Scientist: How does a small helical binder cover a surface rich in isoleucine and leucine while also accommodating its charged side chains? The target is an endonuclease III domain-containing protein from Flavobacterium, possibly just one domain of it.

Target sequence: MTDLHILRVVPRIGIINPTKDGLKAEKQLMAILPKEIWNEIGMAISFLGREICRPKPKCSECPINSVCKYSKKSI

Starting minibinder: HYHSYYYFSYRRRKKILKKVIEDLENEDNKEIKEIVKIAKKVISSKKFKKSKKIHYSFLLFLLVIIYVNGKKLSEEELKKLKKVLEELEEQ

Predicted complex (target, then binder):
Amino acid sequence: MTDLHILRVVPRIGIINPTKDGLKAEKQLMAILPKEIWNEIGMAISFLGREICRPKPKCSECPINSVCKYSKKSI
Amino acid sequence: HYHSYYYFSYRRRKKILKKVIEDLENEDNKEIKEIVKIAKKVISSKKFKKSKKIHYSFLLFLLVIIYVNGKKLSEEELKKLKKVLEELEEQ
């Protein structure tokens, strides 16, 4: 449910436009998505957060860099 | 070794991707329809099956961005997402 990587990654990318609150963004994301993919998308976001979108993000290695709205991108 | 992981996860993850794609096919939007065509080609390709990169994770994430934002995405934003999908297909 509450995963530190999800709380960091989801607000950074701007998936849920109206909020930067990680907990609210996670709830809104899951409410829209079919329950079947909740585990799969959670694992995908967590992987991105561990490997690329770390506290100091490796944005040059991120495949979605071109659509990411994070204002403090780094290498 | 991890051969079983790649084979089993690939089939299940492809099924999940197809469900999201099917939901997106219902959108009456030219750019989304083009994105759906590319996504279908990607998930059927040998490159997707053999990729050492986590194509599933990124592809799922891209489709979820479109799914969640729906018609709120501008034409320019949709074209950027389409370009990312095209790059995944080429790799």

Colleague: Every structure and binding effect here is a computed estimate, untested by experiment. The binder's fourth helix lies along that hydrophobic surface, flanked by its first and fifth.

Scientist: The first mutant changes the binder's tyrosine 56 to phenylalanine, glutamate 77 to tryptophan, lysine 80 to glutamate and valine 84 to aspartate. Glu77 forms a salt bridge with target Lys69, while the others only graze the target. Does it gain or lose affinity?

Colleague: It loses predicted affinity, with no reliable docking. Removing the salt bridge may contribute, but the substitutions can't be separated.

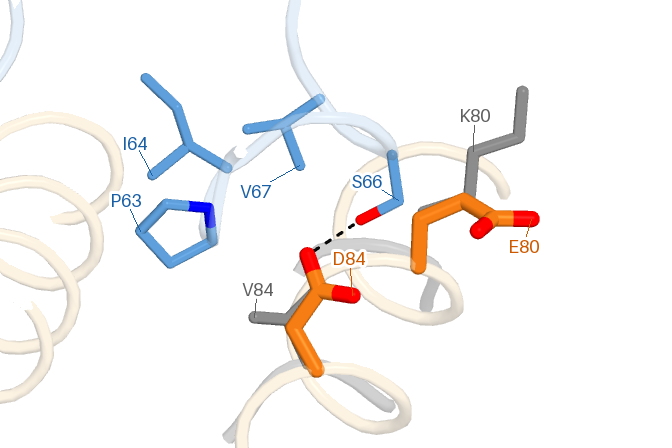
Valine 84 to aspartate and lysine 80 to glutamate near target Pro63, Ser66 and Val67, with old side chains gray, new ones orange and target residues blue. Throughout, dashed lines are the polar contacts of just the one model drawn; the text follows the consensus of the predictions, so the two can differ.

Scientist: Ile16, in the first helix, rests on target Ile37 and Glu40, and Ile54 on target Phe47. Do isoleucine 16 to valine and isoleucine 54 to serine raise, lower or preserve binding?

Colleague: They preserve modelled binding. Both smaller residues keep those contacts, so the full bulk seems unnecessary. The starting design remains the current lead.

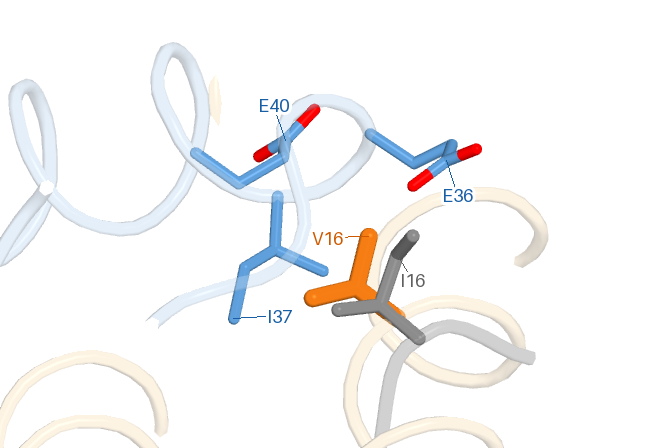
Isoleucine 16 to valine beside target Glu36, Ile37 and Glu40.

Scientist: Val84 just brushes target Pro63 and Ser66. Would valine 84 to leucine, with isoleucine 16 to methionine, bind less well?

Colleague: Yes, less well by prediction, and its placement is uncertain. Both lose branching next to the backbone, but the cause is unclear.

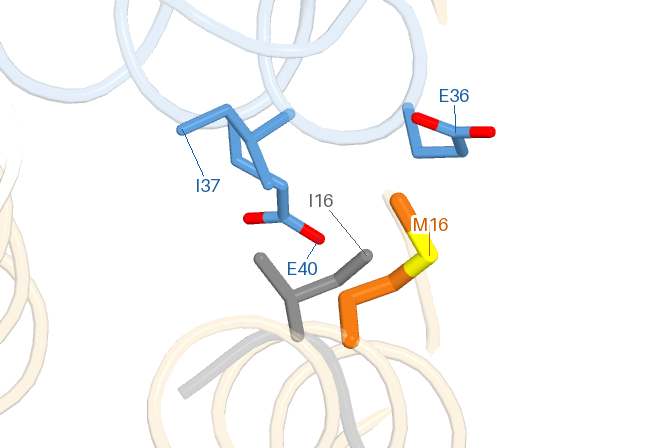
Isoleucine 16 to methionine near target Glu36, Ile37 and Glu40.

Scientist: Leu62 leans on target Ile64. Give me a call on leucine 62 to aspartate: keep, cut or indifferent?

Colleague: Indifferent; predicted binding is flat, so Leu62 stays. Asp62 makes no lasting contact and binder Phe61 loses target Ile15, suggesting those contacts contribute little.

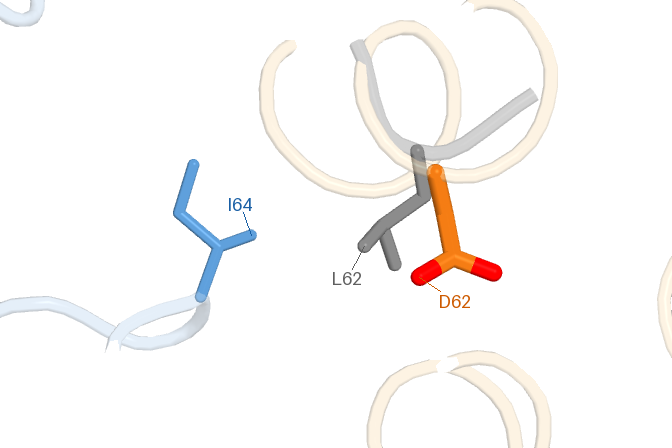
Leucine 62 to aspartate beside target Ile64.

Scientist: Tyr56 skims target Glu40, and Tyr67 covers target Ile32, Leu33 and Pro34. Do tyrosine 56 to asparagine and tyrosine 67 to valine damage binding?

Colleague: They do; computed binding suffers and no dependable pose emerges. Valine may be too small to cover that loop, though Asn56 could also matter.

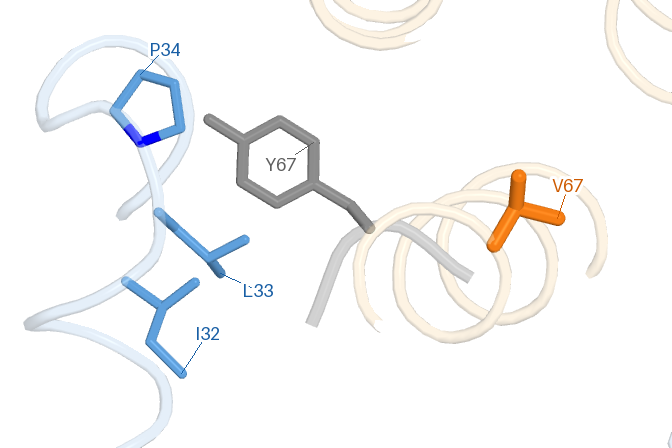
Tyrosine 67 to valine, overlaid on the earlier design's pose, with target Ile32, Leu33 and Pro34.

Scientist: Lys19 lies against target Glu36, and Lys80 grazes target Ser66 and Val67. Are lysine 19 to arginine and lysine 80 to proline likely to strengthen binding?

Colleague: No, they're predicted to be neutral, and aren't kept. Arg19 shifts to target Pro34, and Pro80 still only grazes. Binder Tyr67 loses Pro34 and binder Val68 loses target Ile16, so the changes may offset each other.

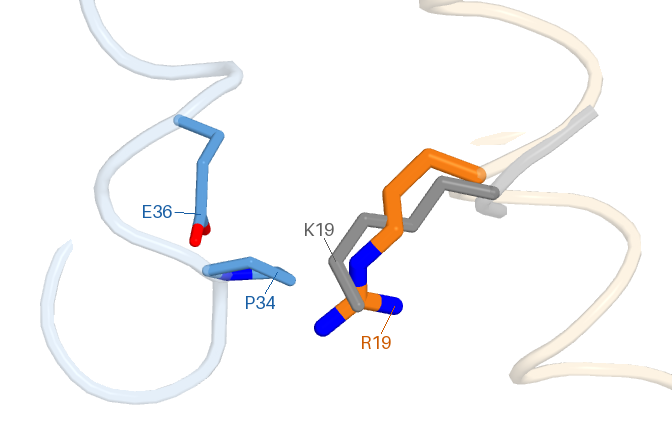
Lysine 19 to arginine near target Pro34 and Glu36.

Scientist: Next come arginine 13 to alanine, isoleucine 54 to glycine, isoleucine 65 to methionine and glutamate 77 to aspartate. Arg13 has no regular partner, and Ile65 brushes target Ile13 and Ile15. Is affinity gained or lost?

Colleague: Lost, in the prediction, with no trustworthy complex. Glycine could loosen the fourth helix, or aspartate could fall short of target Lys69.

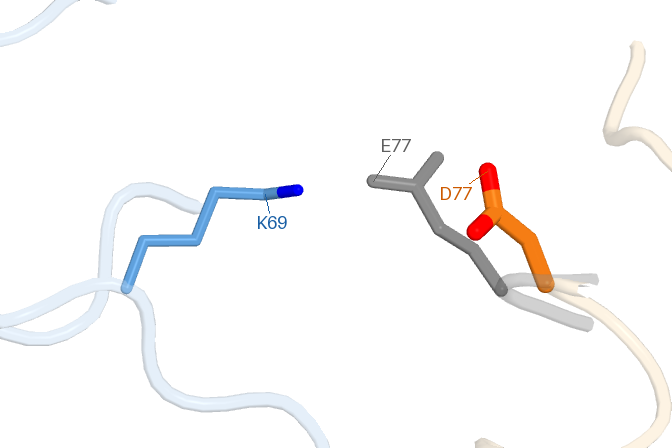
Glutamate 77 to aspartate beside target Lys69.

Scientist: Asn69 hydrogen-bonds to the backbone of target Ile15. Do asparagine 69 to valine and arginine 13 to glutamine raise, lower or preserve binding?

Colleague: They lower predicted binding and leave the docking unresolved. Valine's side chain can't form that bond, a plausible cause, although Gln13 may share responsibility.

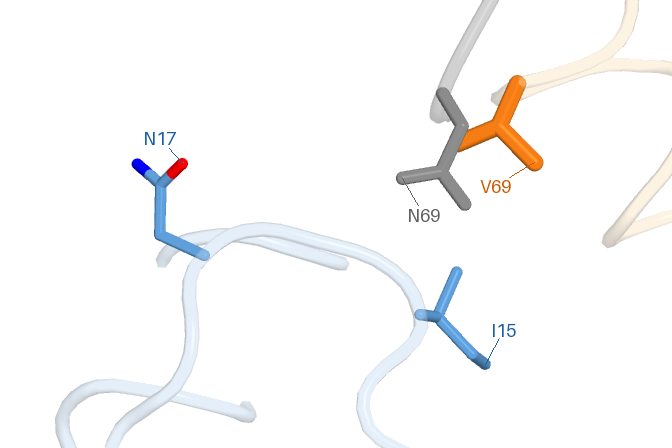
Asparagine 69 to valine near target Ile15 and Asn17.

Scientist: Val68 nestles among target Ile15, Ile16, Ile32 and Leu33. Would valine 68 to isoleucine, isoleucine 16 to lysine, asparagine 69 to glutamine and lysine 80 to glutamate together bind less well?

Colleague: Yes, that's the expectation, and the pose is unreliable. Crowding at 68 or a charge against target Ile37 might explain it.

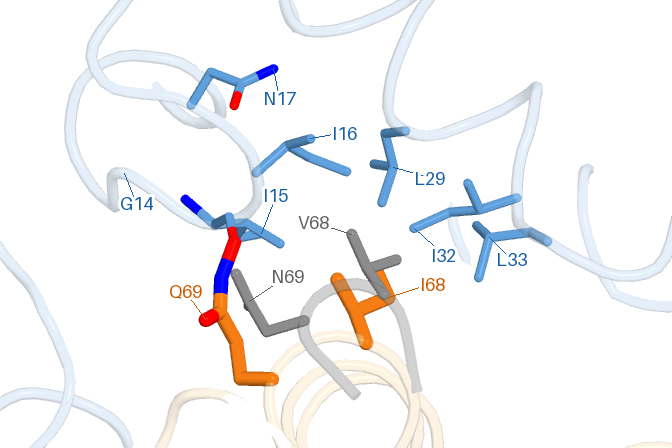
Valine 68 to isoleucine and asparagine 69 to glutamine near target Ile15, Ile16, Ile32 and Leu33.

Scientist: What's your call on valine 68 to histidine, in that same cluster, with valine 84 to isoleucine at the edge?

Colleague: Cut; modelled binding worsens, without a convincing fit. A larger, polar ring probably suits that hydrophobic cluster poorly, though it isn't tested alone.

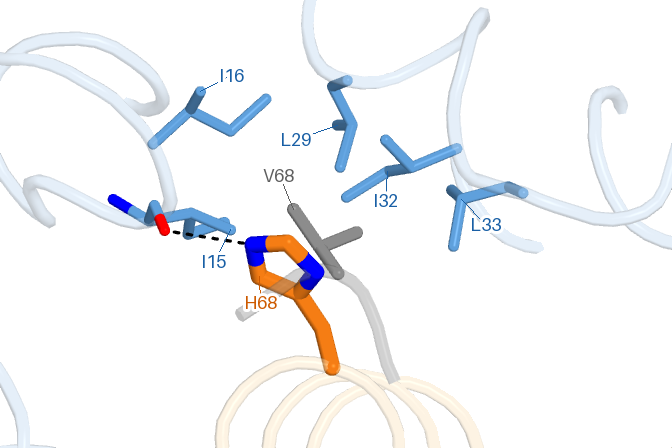
Valine 68 to histidine among target Ile15, Ile16, Leu29, Ile32 and Leu33.

Scientist: Does glutamate 77 to lysine alone, at the salt bridge with target Lys69, damage binding?

Colleague: It does; predicted binding suffers and the placement becomes uncertain. Attraction presumably turns to repulsion. The earlier tryptophan and aspartate mutants also fit a need for glutamate's charge and reach.

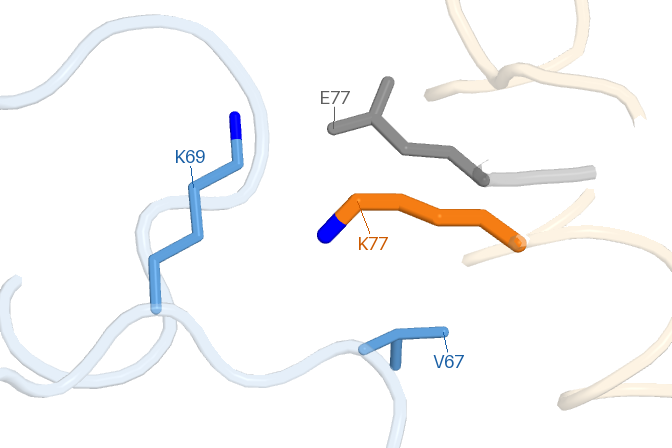
Glutamate 77 to lysine near target Val67 and Lys69.

Scientist: Take just tyrosine 56 to phenylalanine, by target Glu40, and asparagine 69 to glutamine, by target Ile15. Are they likely to strengthen binding?

Colleague: No, the prediction is neutral, so the current lead stands. Phe56 settles on Glu40, and Gln69 bonds to the backbone of target Gly14 and Ile15. Either amide apparently serves, and the earlier losses involving these substitutions probably arise from their companions.

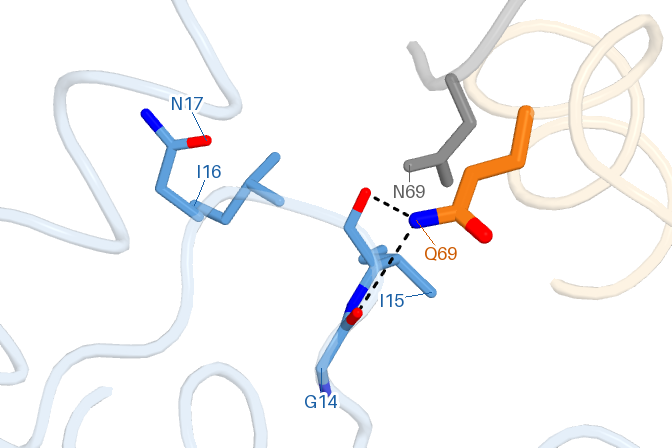
Asparagine 69 to glutamine beside target Gly14, Ile15, Ile16 and Asn17.

Scientist: In the fourth helix, Ser57 touches target Ala44, and Phe61 spans target Ile13, Ile15, Ile45, Leu48 and Ile64. Do serine 57 to threonine and phenylalanine 61 to isoleucine gain or lose affinity?

Colleague: They gain a great deal of predicted affinity, making this the current lead. Thr57 meets target Ala44 and Phe47, while Ile61 sits on Ala44, Ile45 and Leu48. Binder Phe8 also reaches target Glu40 and Met43, and binder Phe58 reaches Ile64. Compact, branched side chains may seat the helix better, but the credit belongs to the pair.

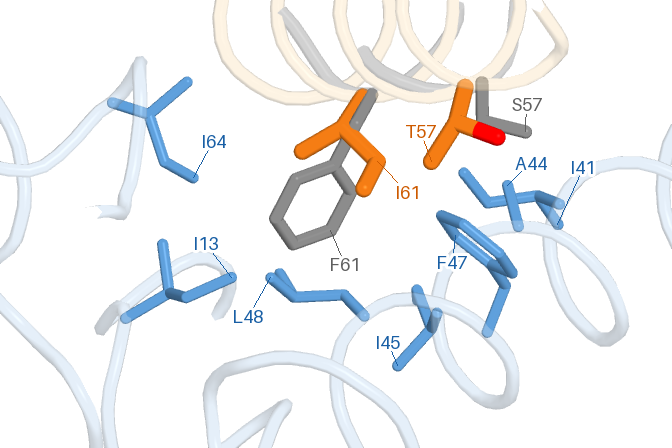
Phenylalanine 61 to isoleucine and serine 57 to threonine against target Ala44, Ile45, Phe47 and Leu48.

Scientist: Phe58 now contacts target Leu48, Ile52, Pro63 and Ile64. Does phenylalanine 58 to threonine raise, lower or preserve binding?

Colleague: It raises computed binding and joins the current lead. Thr58 retains only Pro63, which binder Ile54 now also reaches, while Ile61 loses Ala44 and Leu48. The contacts don't explain the gain; perhaps the ring crowds the interface.

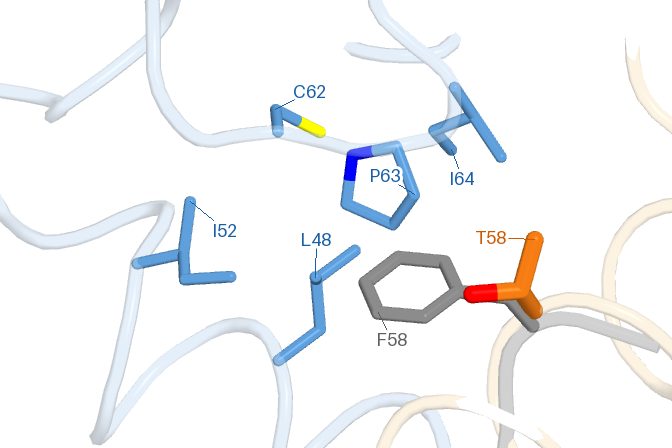
Phenylalanine 58 to threonine near target Leu48, Ile52, Pro63 and Ile64.

Scientist: Leu60 rests on target Glu40 and Ile41, and Tyr67 still covers its loop. Would leucine 60 to tyrosine with tyrosine 67 to asparagine bind less well?

Colleague: Yes, far less well by prediction. Tyr60 keeps leucine's partners, but Asn67 lets go of the target, and binder Lys19 loses target Pro34. Uncovering the loop is the likelier cause, consistent with the Val67 mutant.

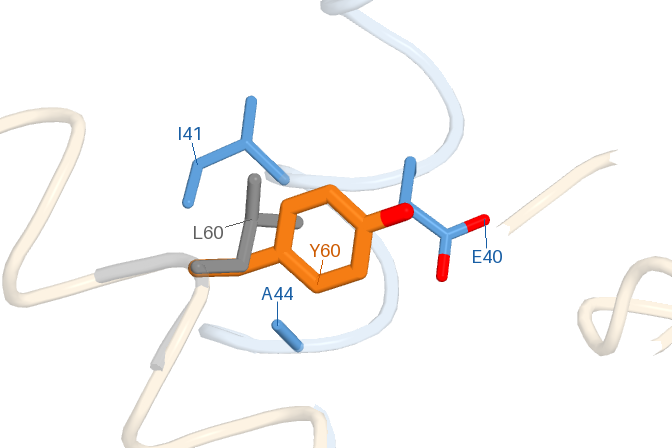
Leucine 60 to tyrosine beside target Glu40, Ile41 and Ala44.

Scientist: Binder Glu27, in a loop, has no steady partner, and Lys53 touches target Phe47. Leu81 rests on target Val67, which Val84 brushes. What's your call on glutamate 27 to isoleucine, lysine 53 to glutamate, leucine 81 to isoleucine and valine 84 to isoleucine?

Colleague: Keep; predicted binding improves. Ile84 now presses on target Val67 as Ile81 eases away, Glu53 retains Phe47, and Ile27 stays clear. Binder Lys19 regains target Glu36, while Val68 loses target Leu33. Packing at 84 may help, but Ile84 also appears in the weaker His68 mutant, and nothing isolates it.

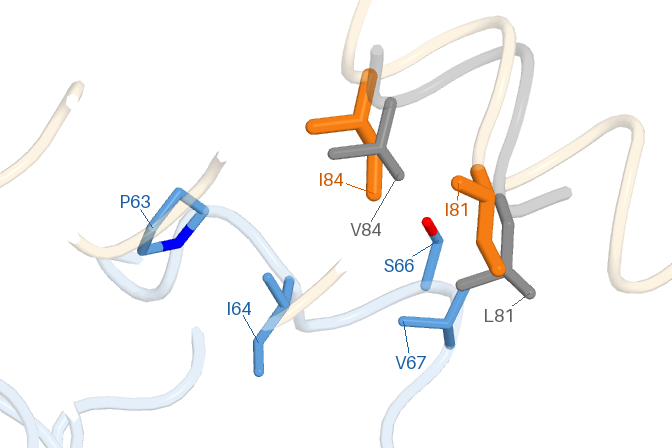
Valine 84 to isoleucine and leucine 81 to isoleucine near target Pro63, Ser66 and Val67.

Scientist: Which design is best overall?

Colleague: That one, with a confidently modelled interface and far better predicted binding than the start. It carries Ile27, Glu53, Thr57, Thr58, Ile61, Ile81 and Ile84.

Final sequence: HYHSYYYFSYRRRKKILKKVIEDLENIDNKEIKEIVKIAKKVISSKKFKKSKEIHYTTLLILLVIIYVNGKKLSEEELKKIKKILEELEEQ

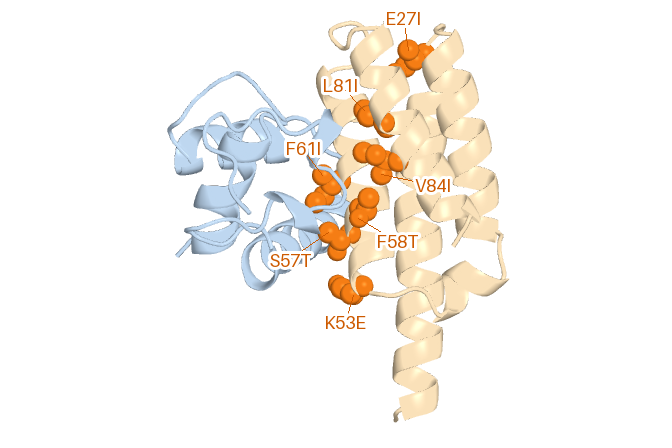
The final complex, with the target pale blue, the binder pale orange and side chains that differ from the start as orange spheres.

Scientist: So what does this target want from a binder?

Colleague: The predictions favor compact, branched residues in the middle of the fourth helix: Thr57 and Ile61 around target Ala44, and Thr58 at target Pro63. They favor glutamate at 77 opposite target Lys69. With less certainty, because the substitutions come in groups, they favor tyrosine at 67 over the target's Ile32 to Pro34 loop, valine at 68 beside it, an amide at 69 for the target backbone, and isoleucine or valine at 16 against target Ile37. Positions 19, 54 and 62 appear more tolerant. They disfavor restoring the phenylalanines at 58 and 61, placing lysine at 77 and, probably, shrinking Tyr67 or enlarging Val68.